# Nanobody design against F-type H+-transporting ATPase subunit delta from Verrucomicrobiota

Target sequence: MKISRQARRKAKILFRLCLDGEALDPGRVRQVVAALLDQKPRGYLPILQRLRRLIAYRVAENTLSIESAAPLPDEGRSLFSELEARYGAALEKRYSVRPQLIGGMRIQKGSTVWDGSIFQRLQRLESSLA

Starting nanobody, numbered sequentially along the chain: QVQLVESGGGLVQAGGSLRLSCAASGYTGGIRIMGWFRQAPGKEREGVAAMFLSLGGTLYADSVKGRFTISRDKGKNTVYLQMDSLKPEDTATYYCAAFNLDIDLEDDPQWGQGTQVTVSS

All structures and changes in binding described here were predicted by computer, and none was measured.

## R32N

Replacing the nanobody's Arg32 with asparagine gave a design that underperformed the starting sequence in silico. This CDR1 arginine had rested against the target's Gln39 and Pro41, with a backbone hydrogen bond to Gln39. The mutant could not be placed reliably on the target. A short, polar amide probably could not cover the surface that arginine's long side chain had reached.

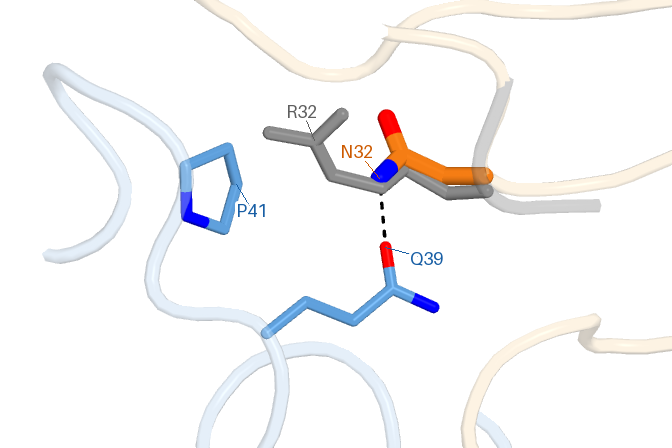
R32N beside the target's Gln39 and Pro41, with the old side chain in gray, the new one in orange and target residues in blue. Only one of the repeated predictions is pictured each time, with dashes for its possible hydrogen bonds; the description keeps to bonds found in a majority of the models.

## F52L

With leucine in place of Phe52 in CDR2, the modelled interaction became much weaker. The ring had lain against Val32 and Ala35 on a target helix, and without it no dependable binding mode emerged. Leucine is also hydrophobic, so the loss suggests that the size or flat shape of the ring mattered.

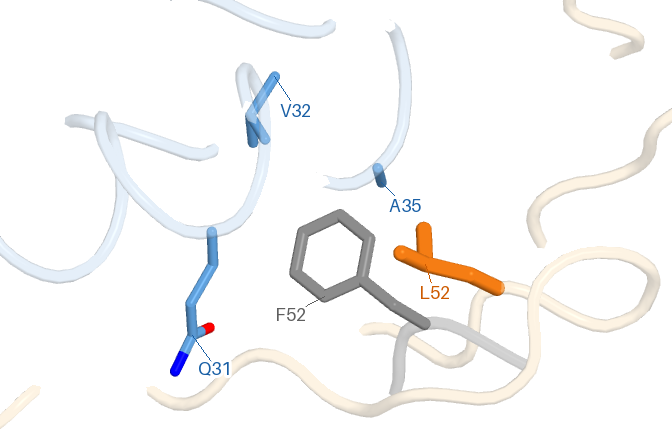
F52L with the target's Gln31, Val32 and Ala35.

## I103V

The CDR3 mutation I103V underperformed in silico. Ile103 had nestled among the target's Gln6, Ala7, Arg42, Gly43 and Ile47, while its backbone formed a hydrogen bond with that of Arg42. Valine is only one carbon smaller, yet the mutant's position on the target was uncertain. The site may need isoleucine's full length to fill it.

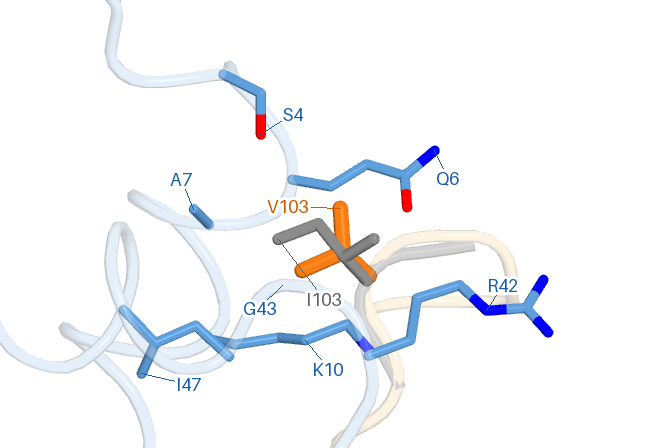
I103V among target residues including Gln6, Ala7, Arg42, Gly43 and Ile47.

## L59E/I103N

Together, L59E and I103N weakened the modelled interaction sharply. Leu59 in CDR2 had contacted the target's Leu17, Arg28 and Gln31, and Ile103 had filled the site beside the target's Arg42. No reliable complex was predicted. Both mutations put polar groups where hydrocarbon had been in contact, which is often costly, but their effects could not be separated.

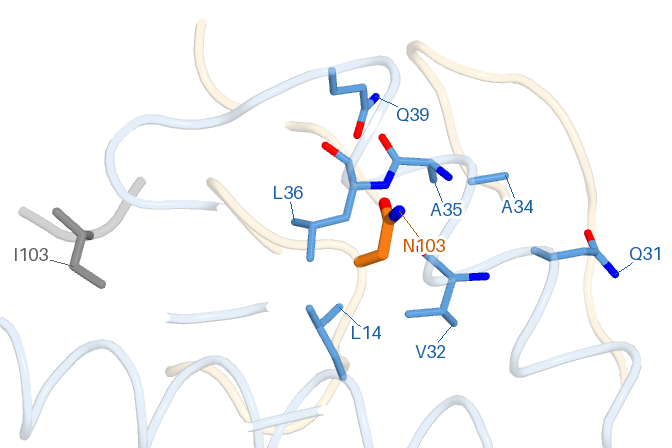
I103N overlaid on the earlier design's pose, with target residues including Leu14, Val32, Ala35 and Gln39.

## D104I

The D104I design fell far behind the working design in silico. Asp104 in CDR3 had formed a salt bridge with the target's Arg42, which an uncharged isoleucine cannot do. The mutant had no well-defined placement, and losing the charge pair was a likely cause.

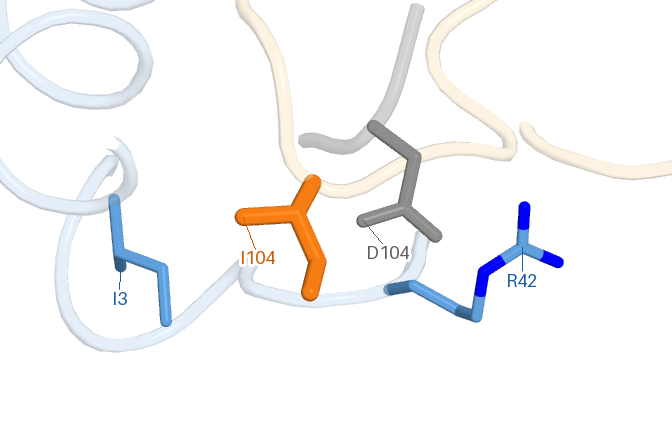
D104I overlaid on the earlier design's pose, near the target's Ile3 and Arg42.

## S54F/L101Y

A much weaker modelled interaction followed the combination of S54F in CDR2 and L101Y in CDR3. Ser54 had formed hydrogen bonds with the target's Asp38 and Gln39, while Leu101 had sat against the target's Leu14 and Pro41. The new design could not be docked with confidence. Phenylalanine lacks serine's hydroxyl, and either new ring might have crowded its site, so neither mutation could be singled out.

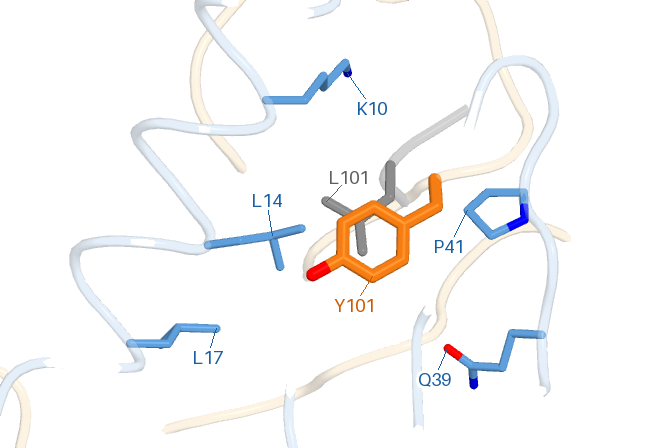
L101Y overlaid on the earlier design's pose, with the target's Lys10, Leu14, Leu17, Gln39 and Pro41.

## N100I

Changing Asn100 in CDR3 to isoleucine produced a design that underperformed by a wide margin in silico. The asparagine had only grazed the target's Pro41, and the mutant gave no trustworthy pose. Direct contacts did not explain so large a loss, although an effect on loop shape was possible.

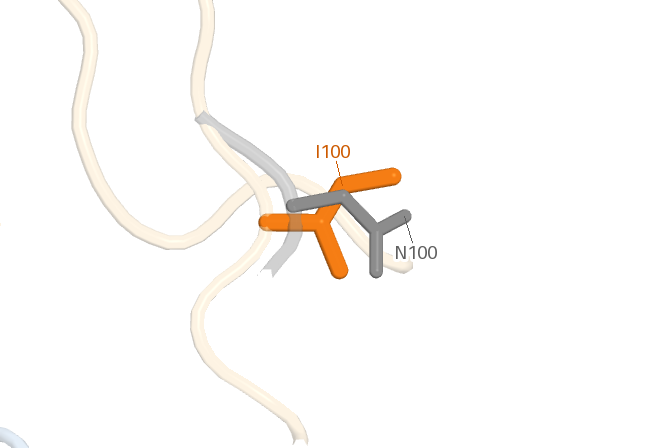
N100I overlaid on the earlier design's pose, with no target residue near enough to be drawn.

## R32F

With phenylalanine at CDR1 position 32, the modelled interaction grew stronger. Arginine had contacted the target's Gln39 and Pro41. The ring lost the Pro41 contact and the backbone hydrogen bond to Gln39, but stayed against Gln39 and reached the target's Leu14, Ala35 and Leu36. Nearby, the nanobody's Ile31 gained a backbone hydrogen bond to Gln39, and its Leu101 met the target's Lys10.

Considered alongside R32N, this suggested a largely hydrophobic patch that favored a big nonpolar side chain. R32F became the working design.

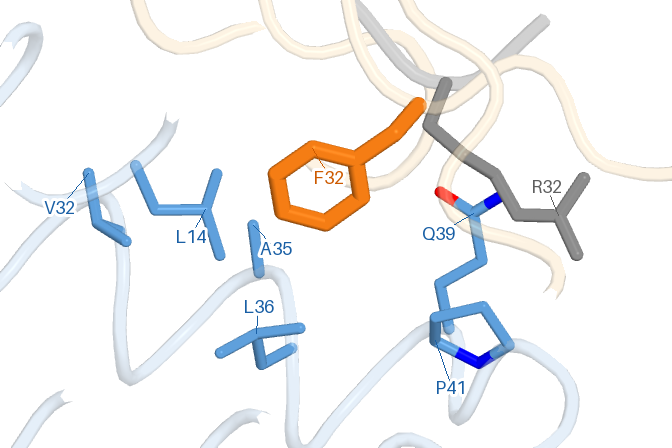
R32F with the target's Leu14, Val32, Ala35, Leu36, Gln39 and Pro41.

## S54A

S54A underperformed the new working design in silico. Ser54 in CDR2 had formed a hydrogen bond with the target's Asp38 and leaned against its Gln39. Alanine kept the Gln39 contact but lost the bond. Because the two side chains differ only by a hydroxyl, that bond probably accounted for serine's advantage.

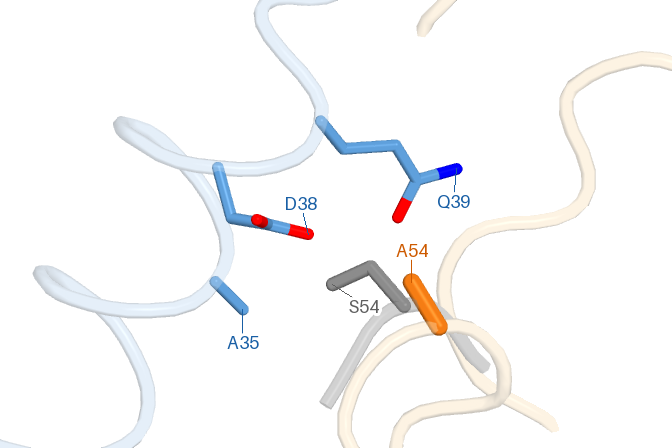
S54A beside the target's Ala35, Asp38 and Gln39.

## F52A/G57E

The modelled interaction weakened greatly when F52A and G57E were introduced together in CDR2. Phe52 had covered the target's Gln31, Val32 and Ala35, whereas Gly57 had only brushed Gln31. No convincing pose was found. Removing the ring could have been enough, given the F52L result, but replacing a flexible glycine with a charged residue may also have contributed.

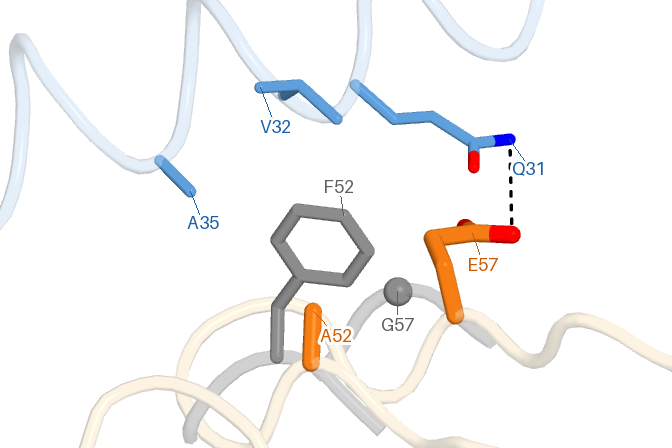
F52A/G57E near the target's Gln31, Val32 and Ala35.

## F52L in the Phe32 background

Made in the working design that carried Phe32, F52L again underperformed severely in silico. Phe52 had been in contact with the target's Gln31, Val32 and Ala35, and the leucine version could not be positioned reliably. The added ring in CDR1 evidently did not make the one in CDR2 dispensable.

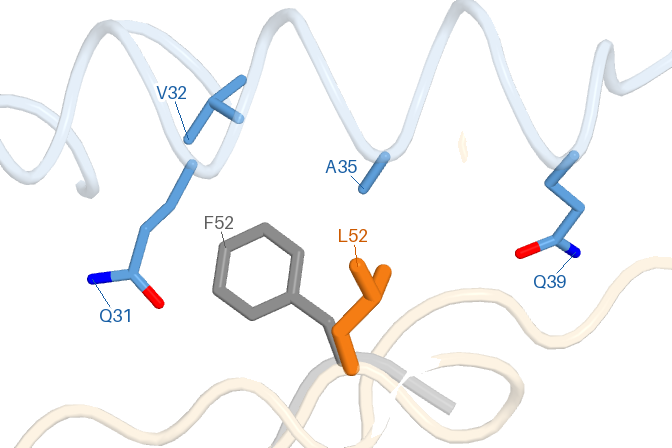
F52L overlaid on the earlier design's pose, with the target's Gln31, Val32, Ala35 and Gln39.

## F52I/S54R

Pairing F52I with S54R in CDR2 made the modelled interaction weaker. Ile52 made only glancing contact with the target's Val32 and Ala35, where phenylalanine had sat firmly. Arg54 replaced serine's hydrogen bond to the target's Asp38 with a salt bridge but lost the contact with Gln39. The nanobody's Thr58 also lost its backbone hydrogen bond to the target's Gln31.

A new salt bridge therefore did not guarantee a gain. Poorer coverage at position 52 fitted the other results there, though the arginine's own effect remained unknown.

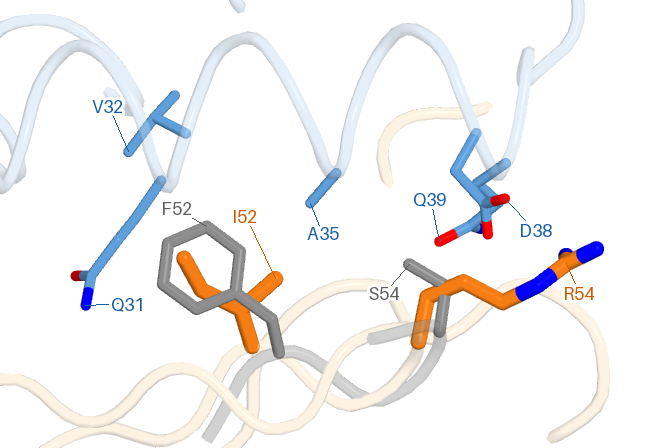
F52I/S54R with the target's Gln31, Val32, Ala35, Asp38 and Gln39.

## I31F

The CDR1 mutation I31F left the modelled interaction essentially unchanged. Ile31 had engaged the target's Gln39 through a backbone hydrogen bond, while Phe31 merely skimmed that residue. The larger side chain apparently found no useful surface to cover, and the working design kept isoleucine.

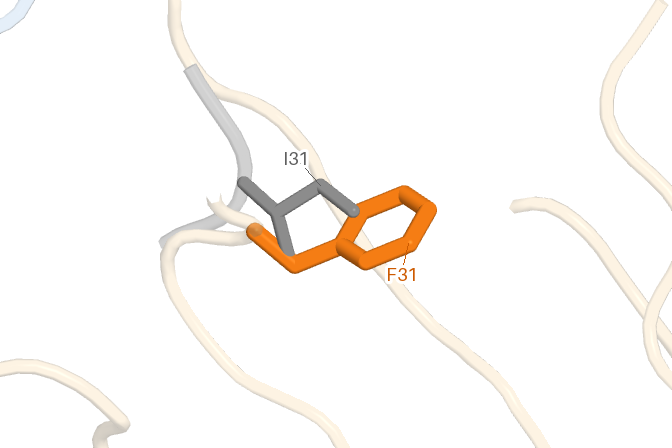
I31F, with no target residue close enough to be shown.

## F32V

Valine in place of Phe32 in CDR1 left the design well behind in silico. The ring had spanned the target's Leu14, Ala35, Leu36 and Gln39, and the mutant lacked a reliable pose. Both short residues tried here, polar asparagine and nonpolar valine, had now lost ground. The position seemed to need reach as well as hydrophobicity.

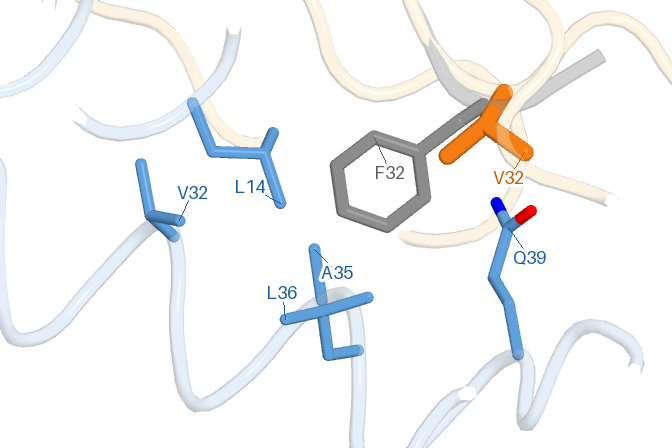
F32V with the target's Leu14, Val32, Ala35, Leu36 and Gln39.

## N100F/D107Q

The CDR3 double mutant N100F/D107Q outperformed the working design in silico. Neither original residue had kept a steady contact with the target. Afterwards, Phe100 touched the target's Pro41 only lightly and Gln107 still had no lasting partner. Elsewhere, the nanobody's Phe32 gained contact with Pro41, and its Lys65 formed a salt bridge with the target's Asp20.

The benefit may have been indirect, and it could not be assigned to either mutation. The earlier N100I result argued against a general preference for hydrophobic residues at position 100. Both mutations were carried forward.

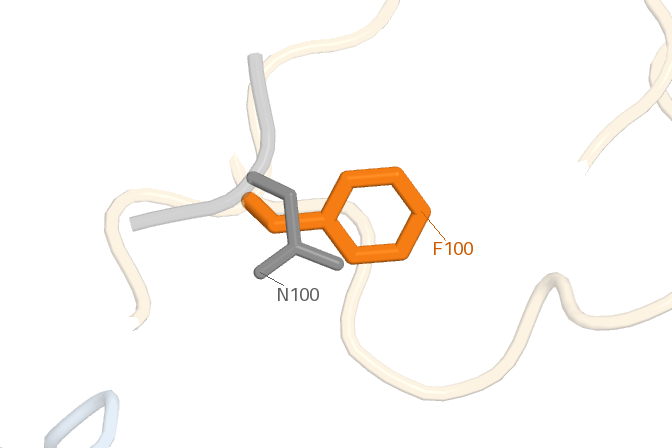
N100F, with no target residue within drawing range.

## F99L

The modelled interaction strengthened when Phe99 in CDR3 became leucine. Both side chains rested against the target's Ile13. The nanobody gained backbone hydrogen bonds from Gly30 to the target's Gln39 and from Asp108 to the target's Arg9. Its Phe32 lost contact with Pro41, and Asp104 lay less closely against Arg42 while keeping the salt bridge.

The smaller residue may have let the loops settle differently without giving up the hydrophobic contact. F99L was kept.

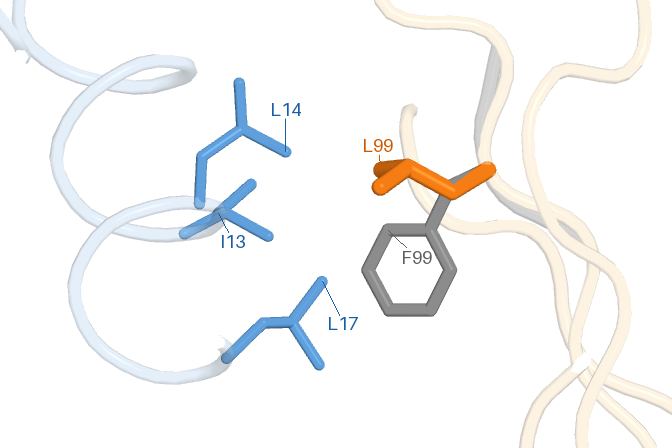
F99L beside the target's Ile13, Leu14 and Leu17.

## R32F/F99L/N100F/D107Q

The best design carried R32F, F99L, N100F and D107Q. It far outperformed the starting nanobody in silico, although its predicted interface was only moderately confident.

Final sequence: QVQLVESGGGLVQAGGSLRLSCAASGYTGGIFIMGWFRQAPGKEREGVAAMFLSLGGTLYADSVKGRFTISRDKGKNTVYLQMDSLKPEDTATYYCAALFLDIDLEQDPQWGQGTQVTVSS

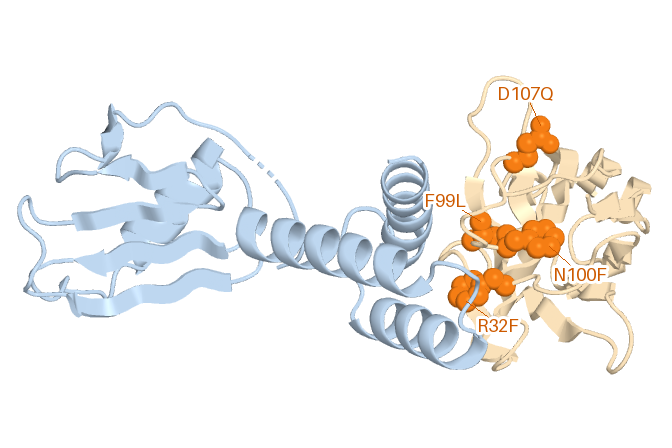
The whole final complex, with the target in pale blue, the nanobody in pale orange and the side chains that differ from the start as orange spheres.

## What the predictions favor for this target

The predictions favored phenylalanine at nanobody positions 32 and 52, covering the target helix from Gln31 to Gln39. Next to them, Ser54 supplied a hydroxyl for the target's Asp38. In CDR3, the preferred residues were leucine at 99 against the target's Ile13, isoleucine at 103 between its Ala7 and Gly43, and aspartate at 104 opposite its Arg42.

Leu59 and Leu101 also made close contacts, but were changed only in pairs, so their requirements were less certain. The same caution applied to Phe100 and Gln107, which helped as a pair with little direct contact. Asp108 formed a salt bridge with the target's Lys10 but was never varied.

The changes to avoid, on these predictions, were shorter side chains at 32, 52 or 103, removal of the Ser54 hydroxyl, and isoleucine at 100 or 104. Aromatic rings paid off where they had a broad surface to cover, but phenylalanine added nothing at 31 and gave a weaker modelled interaction than leucine at 99.